Mutating a minibinder against a Carboxydocella nucleotidyltransferase domain protein

The starting design is an 81-residue minibinder that sits against a polymerase beta nucleotidyltransferase domain-containing protein from Carboxydocella. Every structure and outcome here reflects how a predictive model sees the interface, and none comes from an experiment.

Target sequence: MSKESIYSLEDIKNKLEPIFRKFGLKRAAVFGSYARKEASMSSDVDLLVLLDDTFELEKYLKFEAAVKRALKKNVDILEYRCINPVMRDDILKEAIEIYGNKRQENTPGNS

Starting binder: MIKIKGLSEEKAEAIIKGLASRLGEYISEEKLIAILERAKTLLDRLLAIQEATSEKGAYYDDREIFRIIREALEELRRRQQ

Here is the predicted structure of the unmutated complex.
């Protein structure tokens, strides 16, 4: 880790989007101090990710290393489905999506 | 032997020992081995570990689990230099 800075969410999005695409992420969001606009120069970036079924441990570790290298900061990566249930609503409420599958979710359907 | 896609048996053993050492109050090494061998995806492995530890009153999200894994692999790397 060579440099600590306070990124905007757009900076984070632009730096990480190629990595999300390369590793095949479905969705990603920022939460924590960056999402609340309370980040300091020493703040970690808190990243929510939705992984697909191709992820095994080695792929995940490579993904994590790539993200940390791109941001040159510590990054805490939390999987959407692994969130502590006690904190889930709070985390999801503040999360700001920065990457998503462009496939449109259906508007509420009749079925 | 334990087969983890993309990892050597040596790394798999280090990971199991690291998880058992840090989470051993809540999940046995035998249970960890069973989870890693049975689960088909990374997510299934994480969820099974979380379920097992939560039954004993402790919840570990994937950040904490991966922190333990990284420490175990770093220690293994140091011994091999």

The binder docks mainly through its third and fourth helices. Its Leu42, Phe66 and Ile69 cover a patch around the target's helical Leu57 and Tyr60, while its Asp62 and Arg63 lie along the target strand from Asp76 to Glu79. Binder residues Leu43, Leu46, Gln50 and Tyr59 meet the target loop from Arg81 to Pro85. Each step mutates the running best, which begins as this design.

1. What happens with p.Arg77Glu, which reverses a charge in helix 4 where the arginine has no steady target contact? The variant ranks far lower and is dropped. The model cannot place it confidently on the target, and the contacts do not explain why.

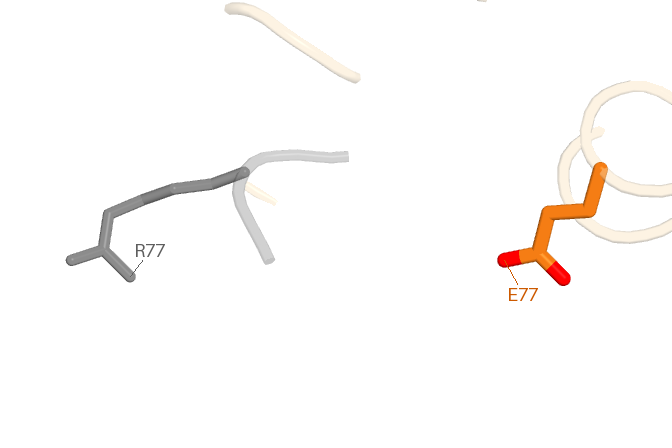
The p.Arg77Glu site, overlaid on the earlier pose, with the old side chain gray, the new one orange and no target residue (blue in close-ups) near enough to draw. In every panel, a dashed line is a polar contact in that particular model; some don't hold up in repeat predictions, and the text doesn't count them.

2. Phe66, in helix 4, rests on the target's Leu57 and Tyr60, so how does p.Phe66Met fare? Computed binding goes up, making this the running best. Methionine keeps the same partners, and its flexible, nonpolar chain may fit between them more comfortably than a rigid ring.

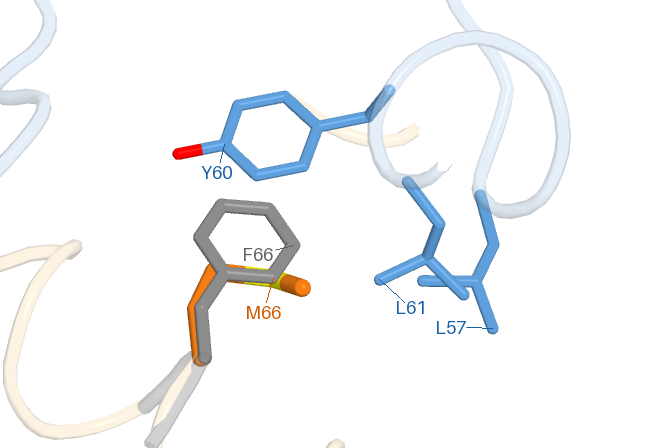
The p.Phe66Met site with target residues Leu57, Tyr60 and Leu61.

3. What of p.Leu36Phe/p.Arg63Ala, given that Leu36 in helix 2 has no steady target contact and Arg63 in helix 4 lies against the target's Asp76, Ile77 and Leu78? The pair ranks higher and is carried forward. Phe36 stays off the target, Ala63 only grazes the strand, and some contacts elsewhere disappear. Better internal packing or less crowding could be responsible, but neither mutation is tested alone.

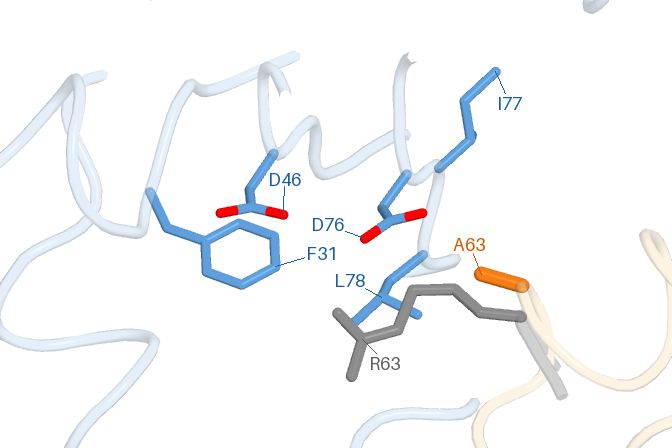
The p.Arg63Ala site with target residues including Asp76, Ile77 and Leu78.

4. Does p.Thr41Gly matter, when this loop threonine makes no steady target contact in the running best? By the model, the variant is far less likely to bind, and it is discarded. No reliable pose emerges. Glycine may loosen the backbone leading into helix 3, which holds the binder's Leu42 and Leu43.

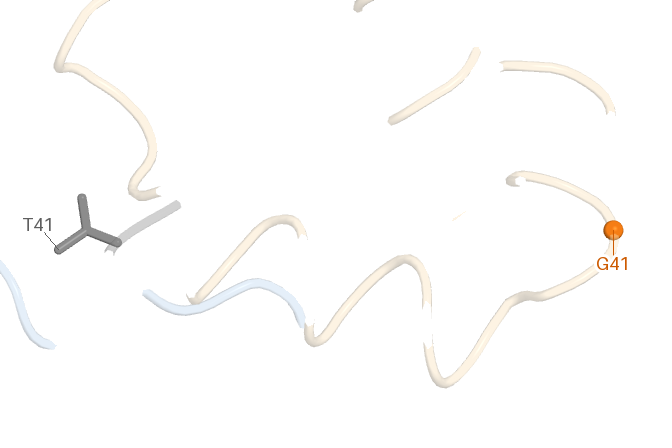
The p.Thr41Gly site, overlaid on the earlier pose, with no target residue in drawing range.

5. In helix 3, Leu43 touches the target's Glu79 and Arg81 and Leu47 its Cys82, while Ala63 brushes the target strand. What does p.Leu43Val/p.Leu47Gln/p.Ala63Arg do? It ranks about level, so the running best stands. Val43 keeps the same partners, Gln47 hydrogen-bonds to the target's Arg81 backbone, and Arg63 regains the strand. The binder's Tyr59 loses its hydrogen bond to the target's Cys82, so gains and losses may cancel.

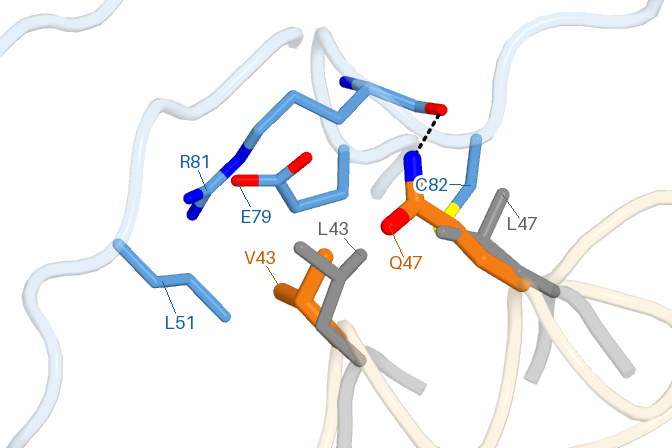
The p.Leu43Val/p.Leu47Gln sites with target residues Leu51, Glu79, Arg81 and Cys82.

6. How about p.Leu7Met/p.Leu46Met/p.Leu73Arg, replacing leucines in a loop, helix 3 and helix 4 that only skim the target's Leu57, Cys82 and Leu61, respectively? The variant is far inferior by the score and is set aside. The methionines remain marginal, while Arg73 forms a salt bridge with the target's Glu58 and leans on its Leu61. These contacts do not explain the drop, though the leucines may have supported the binder's own fold.

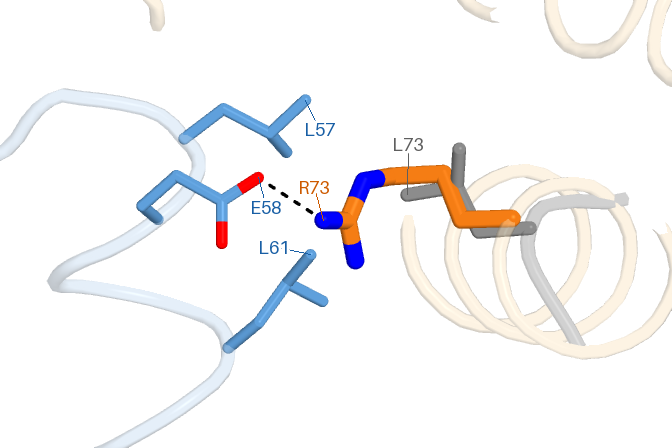
The p.Leu73Arg site with target residues Leu57, Glu58 and Leu61.

7. Asp62, in helix 4, touches the target's Leu78 and Cys82 and hydrogen-bonds to its Glu79 backbone. What follows from p.Asp62Gln? Computed binding goes down sharply, and aspartate stays. Glutamine keeps that bond and adds others to the target's Tyr60 and Ile77 backbone, but it leaves Cys82, and the binder's Gln50 loses its bond there. A longer side chain may disturb the fit despite the added hydrogen bonds.

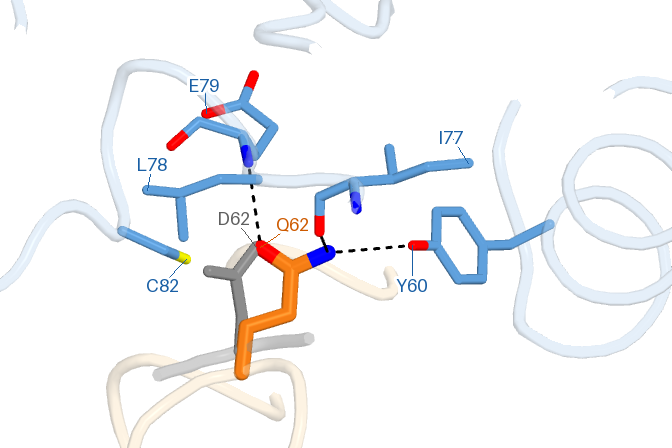
The p.Asp62Gln site with target residues Tyr60, Ile77, Leu78, Glu79 and Cys82.

8. How does the same aspartate, bonded to the target strand, compare with the nonpolar replacement p.Asp62Met? The variant ranks lower and is not kept. Methionine lies against the target's Tyr60, Leu78 and Glu79 but loses the backbone hydrogen bond and the Cys82 contact. This spot seems to suit a short, polar side chain.

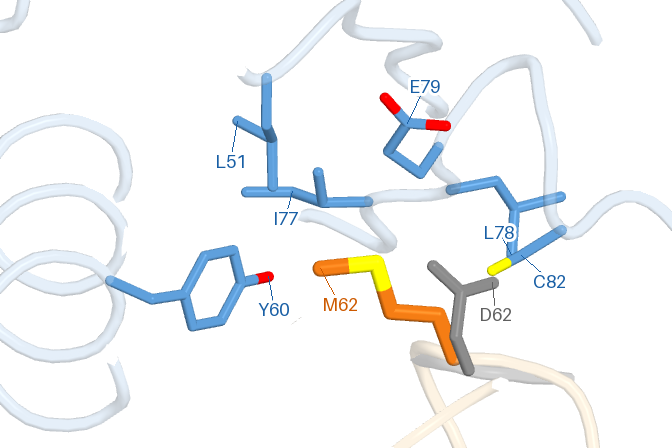
The p.Asp62Met site with target residues including Tyr60, Leu78, Glu79 and Cys82.

9. Leu7 grazes the target's Leu57, and Ile69 in helix 4 rests on it. The binder's loop residue Tyr59 hydrogen-bonds to the target's Cys82 backbone and touches its Asn84 and Pro85. Where does p.Leu7Phe/p.Tyr59Phe/p.Ile69Lys land? It ranks far lower and is abandoned. The model finds no convincing pose. A charged lysine against the target's nonpolar Leu57 is a plausible cause, though it is not isolated.

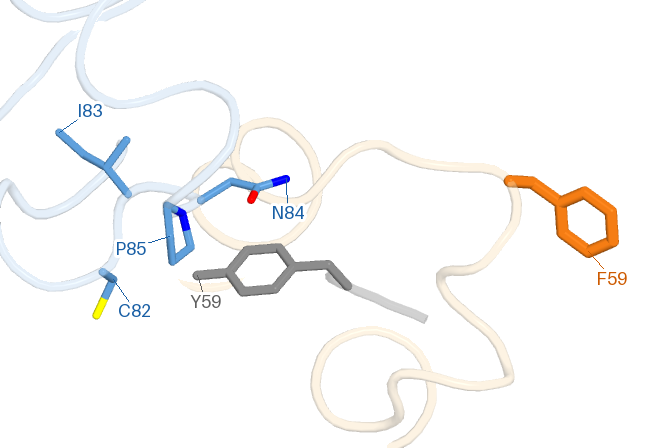
The p.Tyr59Phe site, overlaid on the earlier pose, with target residues Cys82 to Pro85.

10. What comes of p.Leu43Asn/p.Asp62Ser/p.Ala63Arg, which alters the leucine on the target's Glu79 and Arg81, the aspartate bonded to its Glu79, and the alanine skimming its strand? By the model, it is less likely to bind, so nothing is kept. Asn43 retains its partners, Arg63 meets the target's Ile77 and Leu78, and Ser62 keeps the Glu79 bond, adds a backbone bond with Cys82 and leaves Leu78. The binder's Leu47 contact and its Gln50 and Tyr59 bonds to the target's Cys82 are lost, which may outweigh the gains.

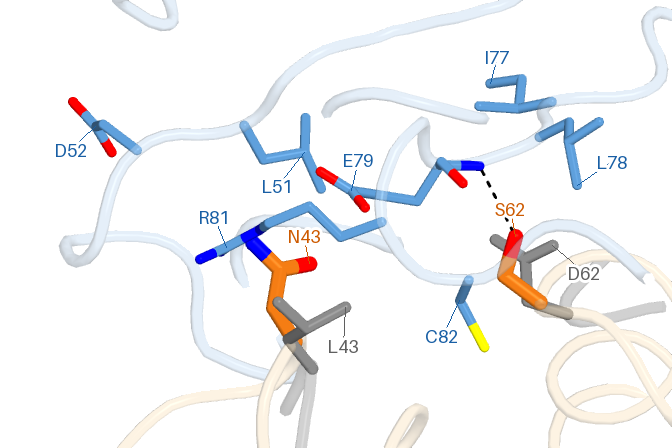
The p.Leu43Asn/p.Asp62Ser sites with target residues including Leu78, Glu79, Arg81 and Cys82.

11. Leu47 sits on the target's Cys82, and Ala63 lightly meets its Ile77 and Leu78. What is the effect of p.Leu47Val/p.Ala63Ile? Computed binding goes down a long way, and both are dropped. Val47 hardly reaches the target's Arg81 and Cys82, while Ile63 touches its Asp76. Weaker packing, a greasy group beside a charge, or the poor helix preference of these beta-branched residues could each contribute.

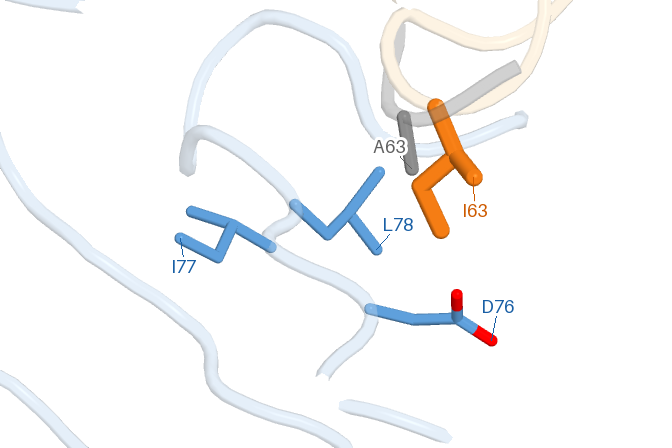
The p.Ala63Ile site with target residues Asp76, Ile77 and Leu78.

12. Leu42, in helix 3, lies on the target's Glu56 and Tyr60, and Tyr59 holds its Cys82 loop. Arg70, in helix 4, touches the target's Leu61 and pairs with its Glu64, close to the like-charged Lys68. How does p.Leu42Lys/p.Tyr59His/p.Arg70Asn turn out? It is far inferior by the score and is rejected. Its placement is uncertain, so no new contacts can be read. Lysine may be ill suited to packing on the target's Tyr60, but the blame cannot be assigned.

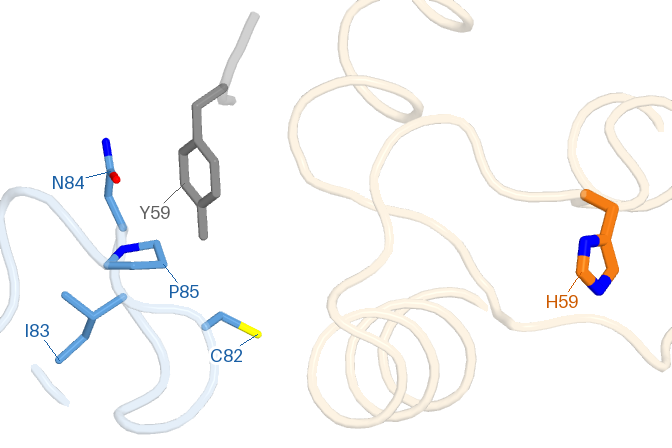
The p.Tyr59His site, overlaid on the earlier pose, with target residues Cys82 to Pro85.

13. What does p.Leu42Phe do to that leucine's seat on the target's Glu56 and Tyr60? The variant ranks lower, and leucine remains. The ring touches the target's Glu56 and Leu57 but no longer Tyr60, suggesting that shape matters here as well as nonpolar character.

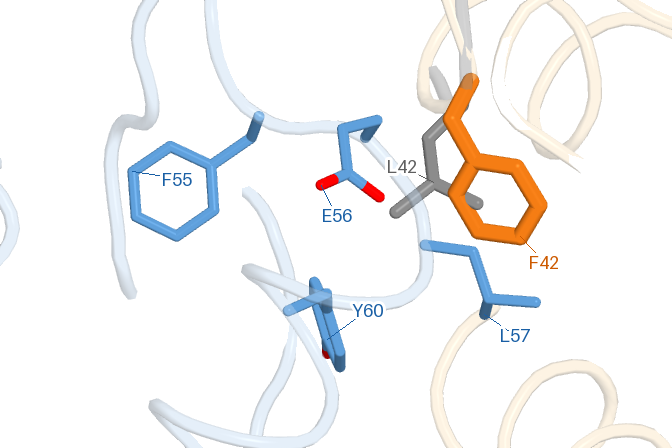
The p.Leu42Phe site with target residues Phe55, Glu56, Leu57 and Tyr60.

14. With Leu7 brushing the target's Leu57, Leu43 on its Glu79 and Arg81, and Tyr59 bonded to its Cys82, how does p.Leu7Phe/p.Leu43Val/p.Tyr59Leu fare? Computed binding goes up, and all three enter the running best. Phe7 spreads over the target's Leu57, Glu58 and Leu61, Val43 adds its Leu51, and the binder's Leu42 gains a backbone hydrogen bond with its Phe55. This broader packing may outweigh Leu59's faint contact and a lost salt bridge between binder Lys11 and target Glu58. Phe7 also appeared in step 9, so its company evidently matters.

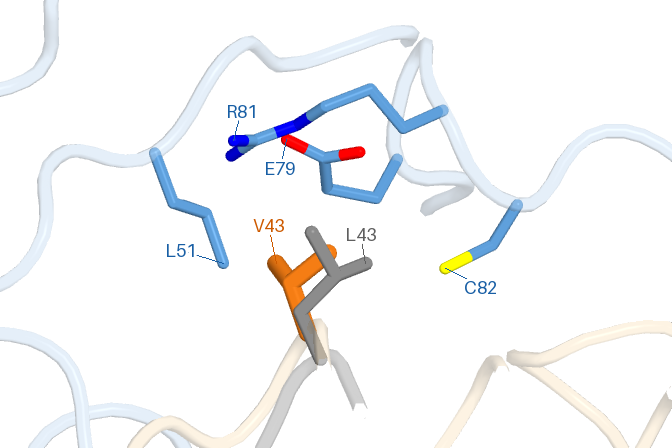
The p.Leu43Val site with target residues Leu51, Glu79, Arg81 and Cys82.

15. Leu47 touches the target's Cys82, Met66 its Leu57, Tyr60 and Leu61, and Arg70 its Leu61 and Glu64. What about p.Leu47Val/p.Met66Phe/p.Arg70Leu? By the model, it is far less likely to bind and goes no further. No dependable pose is found. Undoing step 2 probably costs something, and Val47 also featured in step 11, but the effects cannot be separated.

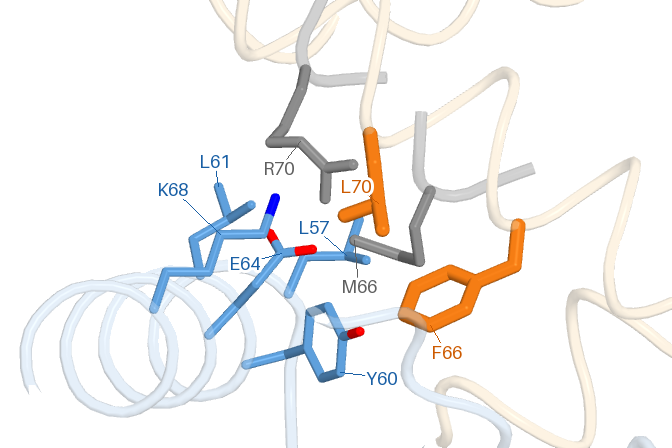
The p.Met66Phe/p.Arg70Leu sites with target residues Leu57, Tyr60, Leu61, Glu64 and Lys68.

16. Val43 meets the target's Leu51, Glu79 and Arg81, while the loop residue Asp61 and its neighbor Asp62 both touch the target's Leu78. What does p.Val43Asn/p.Asp61Leu/p.Asp62His bring? It ranks far lower, leaving the running best unchanged. The model settles on no clear arrangement. Losing Asp62 is a likely contributor, given steps 7 and 8.

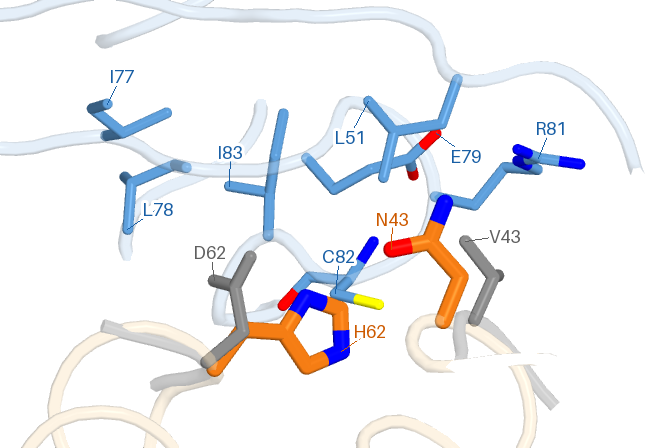
The p.Val43Asn/p.Asp62His sites, overlaid on the earlier pose, with target residues including Leu51, Leu78, Glu79 and Cys82.

17. Arg70 forms a salt bridge with the target's Glu64, touches its Leu61 and lies near its Lys68. What happens when p.Arg70Glu flips the charge? Computed binding is about unchanged, and arginine is retained. Glu70 still touches Leu61 but now has a like charge nearby in Glu64. With both charges on the target here, one repulsion may simply replace another, and the salt bridge appears dispensable.

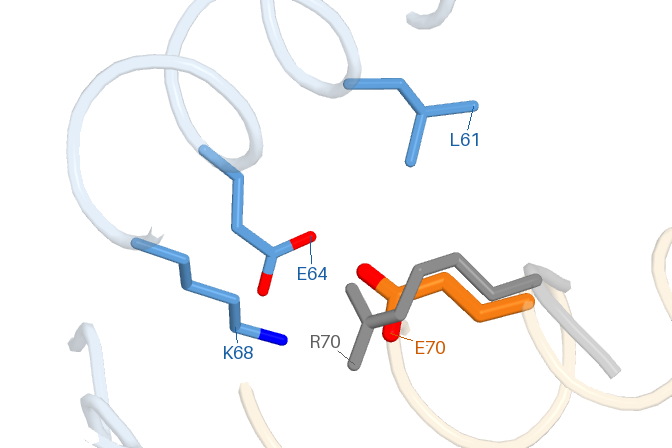
The p.Arg70Glu site with target residues Leu61, Glu64 and Lys68.

18. Gln50, in helix 3, hydrogen-bonds to the target's Cys82 backbone, while Leu59 skims its Asn84 and Val86 and Ala63 its strand. How does p.Gln50Met/p.Leu59Ser/p.Ala63Asn compare? It is far inferior by the score and is discarded. Met50 touches Cys82 without the bond, Ser59 has no steady contact, Asn63 stays marginal, and the binder's Leu46 loses Cys82. A weaker hold on that target loop is the likely reason.

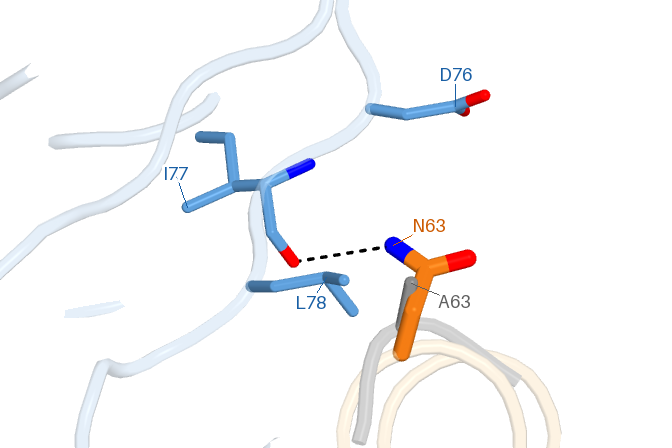
The p.Ala63Asn site with target residues Asp76, Ile77 and Leu78.

19. What results from p.Val43Ala/p.Ala63Leu, given Val43's seat on the target's Leu51, Glu79 and Arg81 and Ala63's light touch on its strand? Computed binding goes down steeply, so neither is adopted. Ala43 only brushes the target's Arg81 and Cys82, and Leu63 meets its Asp76. Alanine may leave a gap, while leucine repeats the greasy-against-charged pairing of step 11.

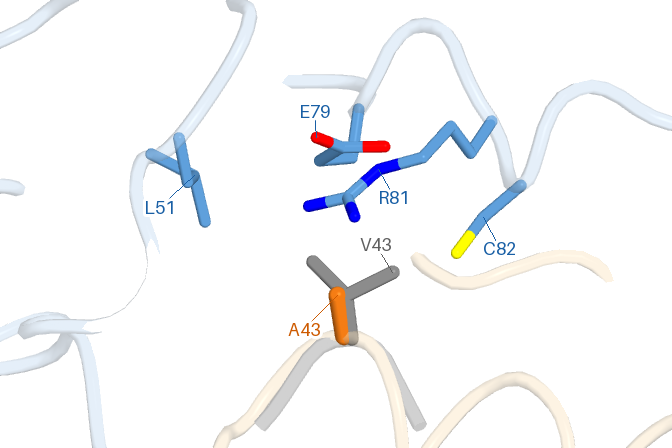
The p.Val43Ala site with target residues Leu51, Glu79, Arg81 and Cys82.

The overall best is the design from step 14, carrying p.Leu7Phe/p.Leu36Phe/p.Leu43Val/p.Tyr59Leu/p.Arg63Ala/p.Phe66Met. It ranks far higher than the start, and its predicted interface is confident.

Final binder: MIKIKGFSEEKAEAIIKGLASRLGEYISEEKLIAIFERAKTLVDRLLAIQEATSEKGALYDDAEIMRIIREALEELRRRQQ

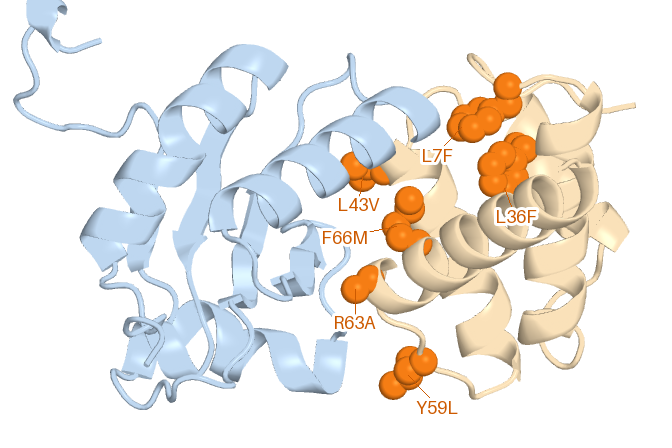
The final complex, with the target pale blue, the binder pale orange and side chains that differ from the start as orange spheres.

The predictions favor nonpolar cover for the target's Leu57, Tyr60 and Leu61, supplied by the binder's Phe7, Leu42, Met66 and Ile69. Single mutations support methionine at 66 and leucine at 42 over phenylalanine. Along the target's strand and Cys82 loop, they favor the short, polar Asp62, bonded to the Glu79 backbone. Evidence from combined mutations also points to a medium-sized nonpolar residue at binder position 43, leucines at 46 and 47, a hydrogen-bonding glutamine at 50 and a small alanine at 63. Position 70 tolerates either charge.

The predictions argue against longer side chains at binder position 62, glycine at 41 and glutamate at 77, although the last two change no steady contact. Less certainly, they disfavor lysine at 42 or 69, valine at 47 and bulky nonpolar residues at 63. An added hydrogen bond or salt bridge is no guarantee of better computed binding to this target.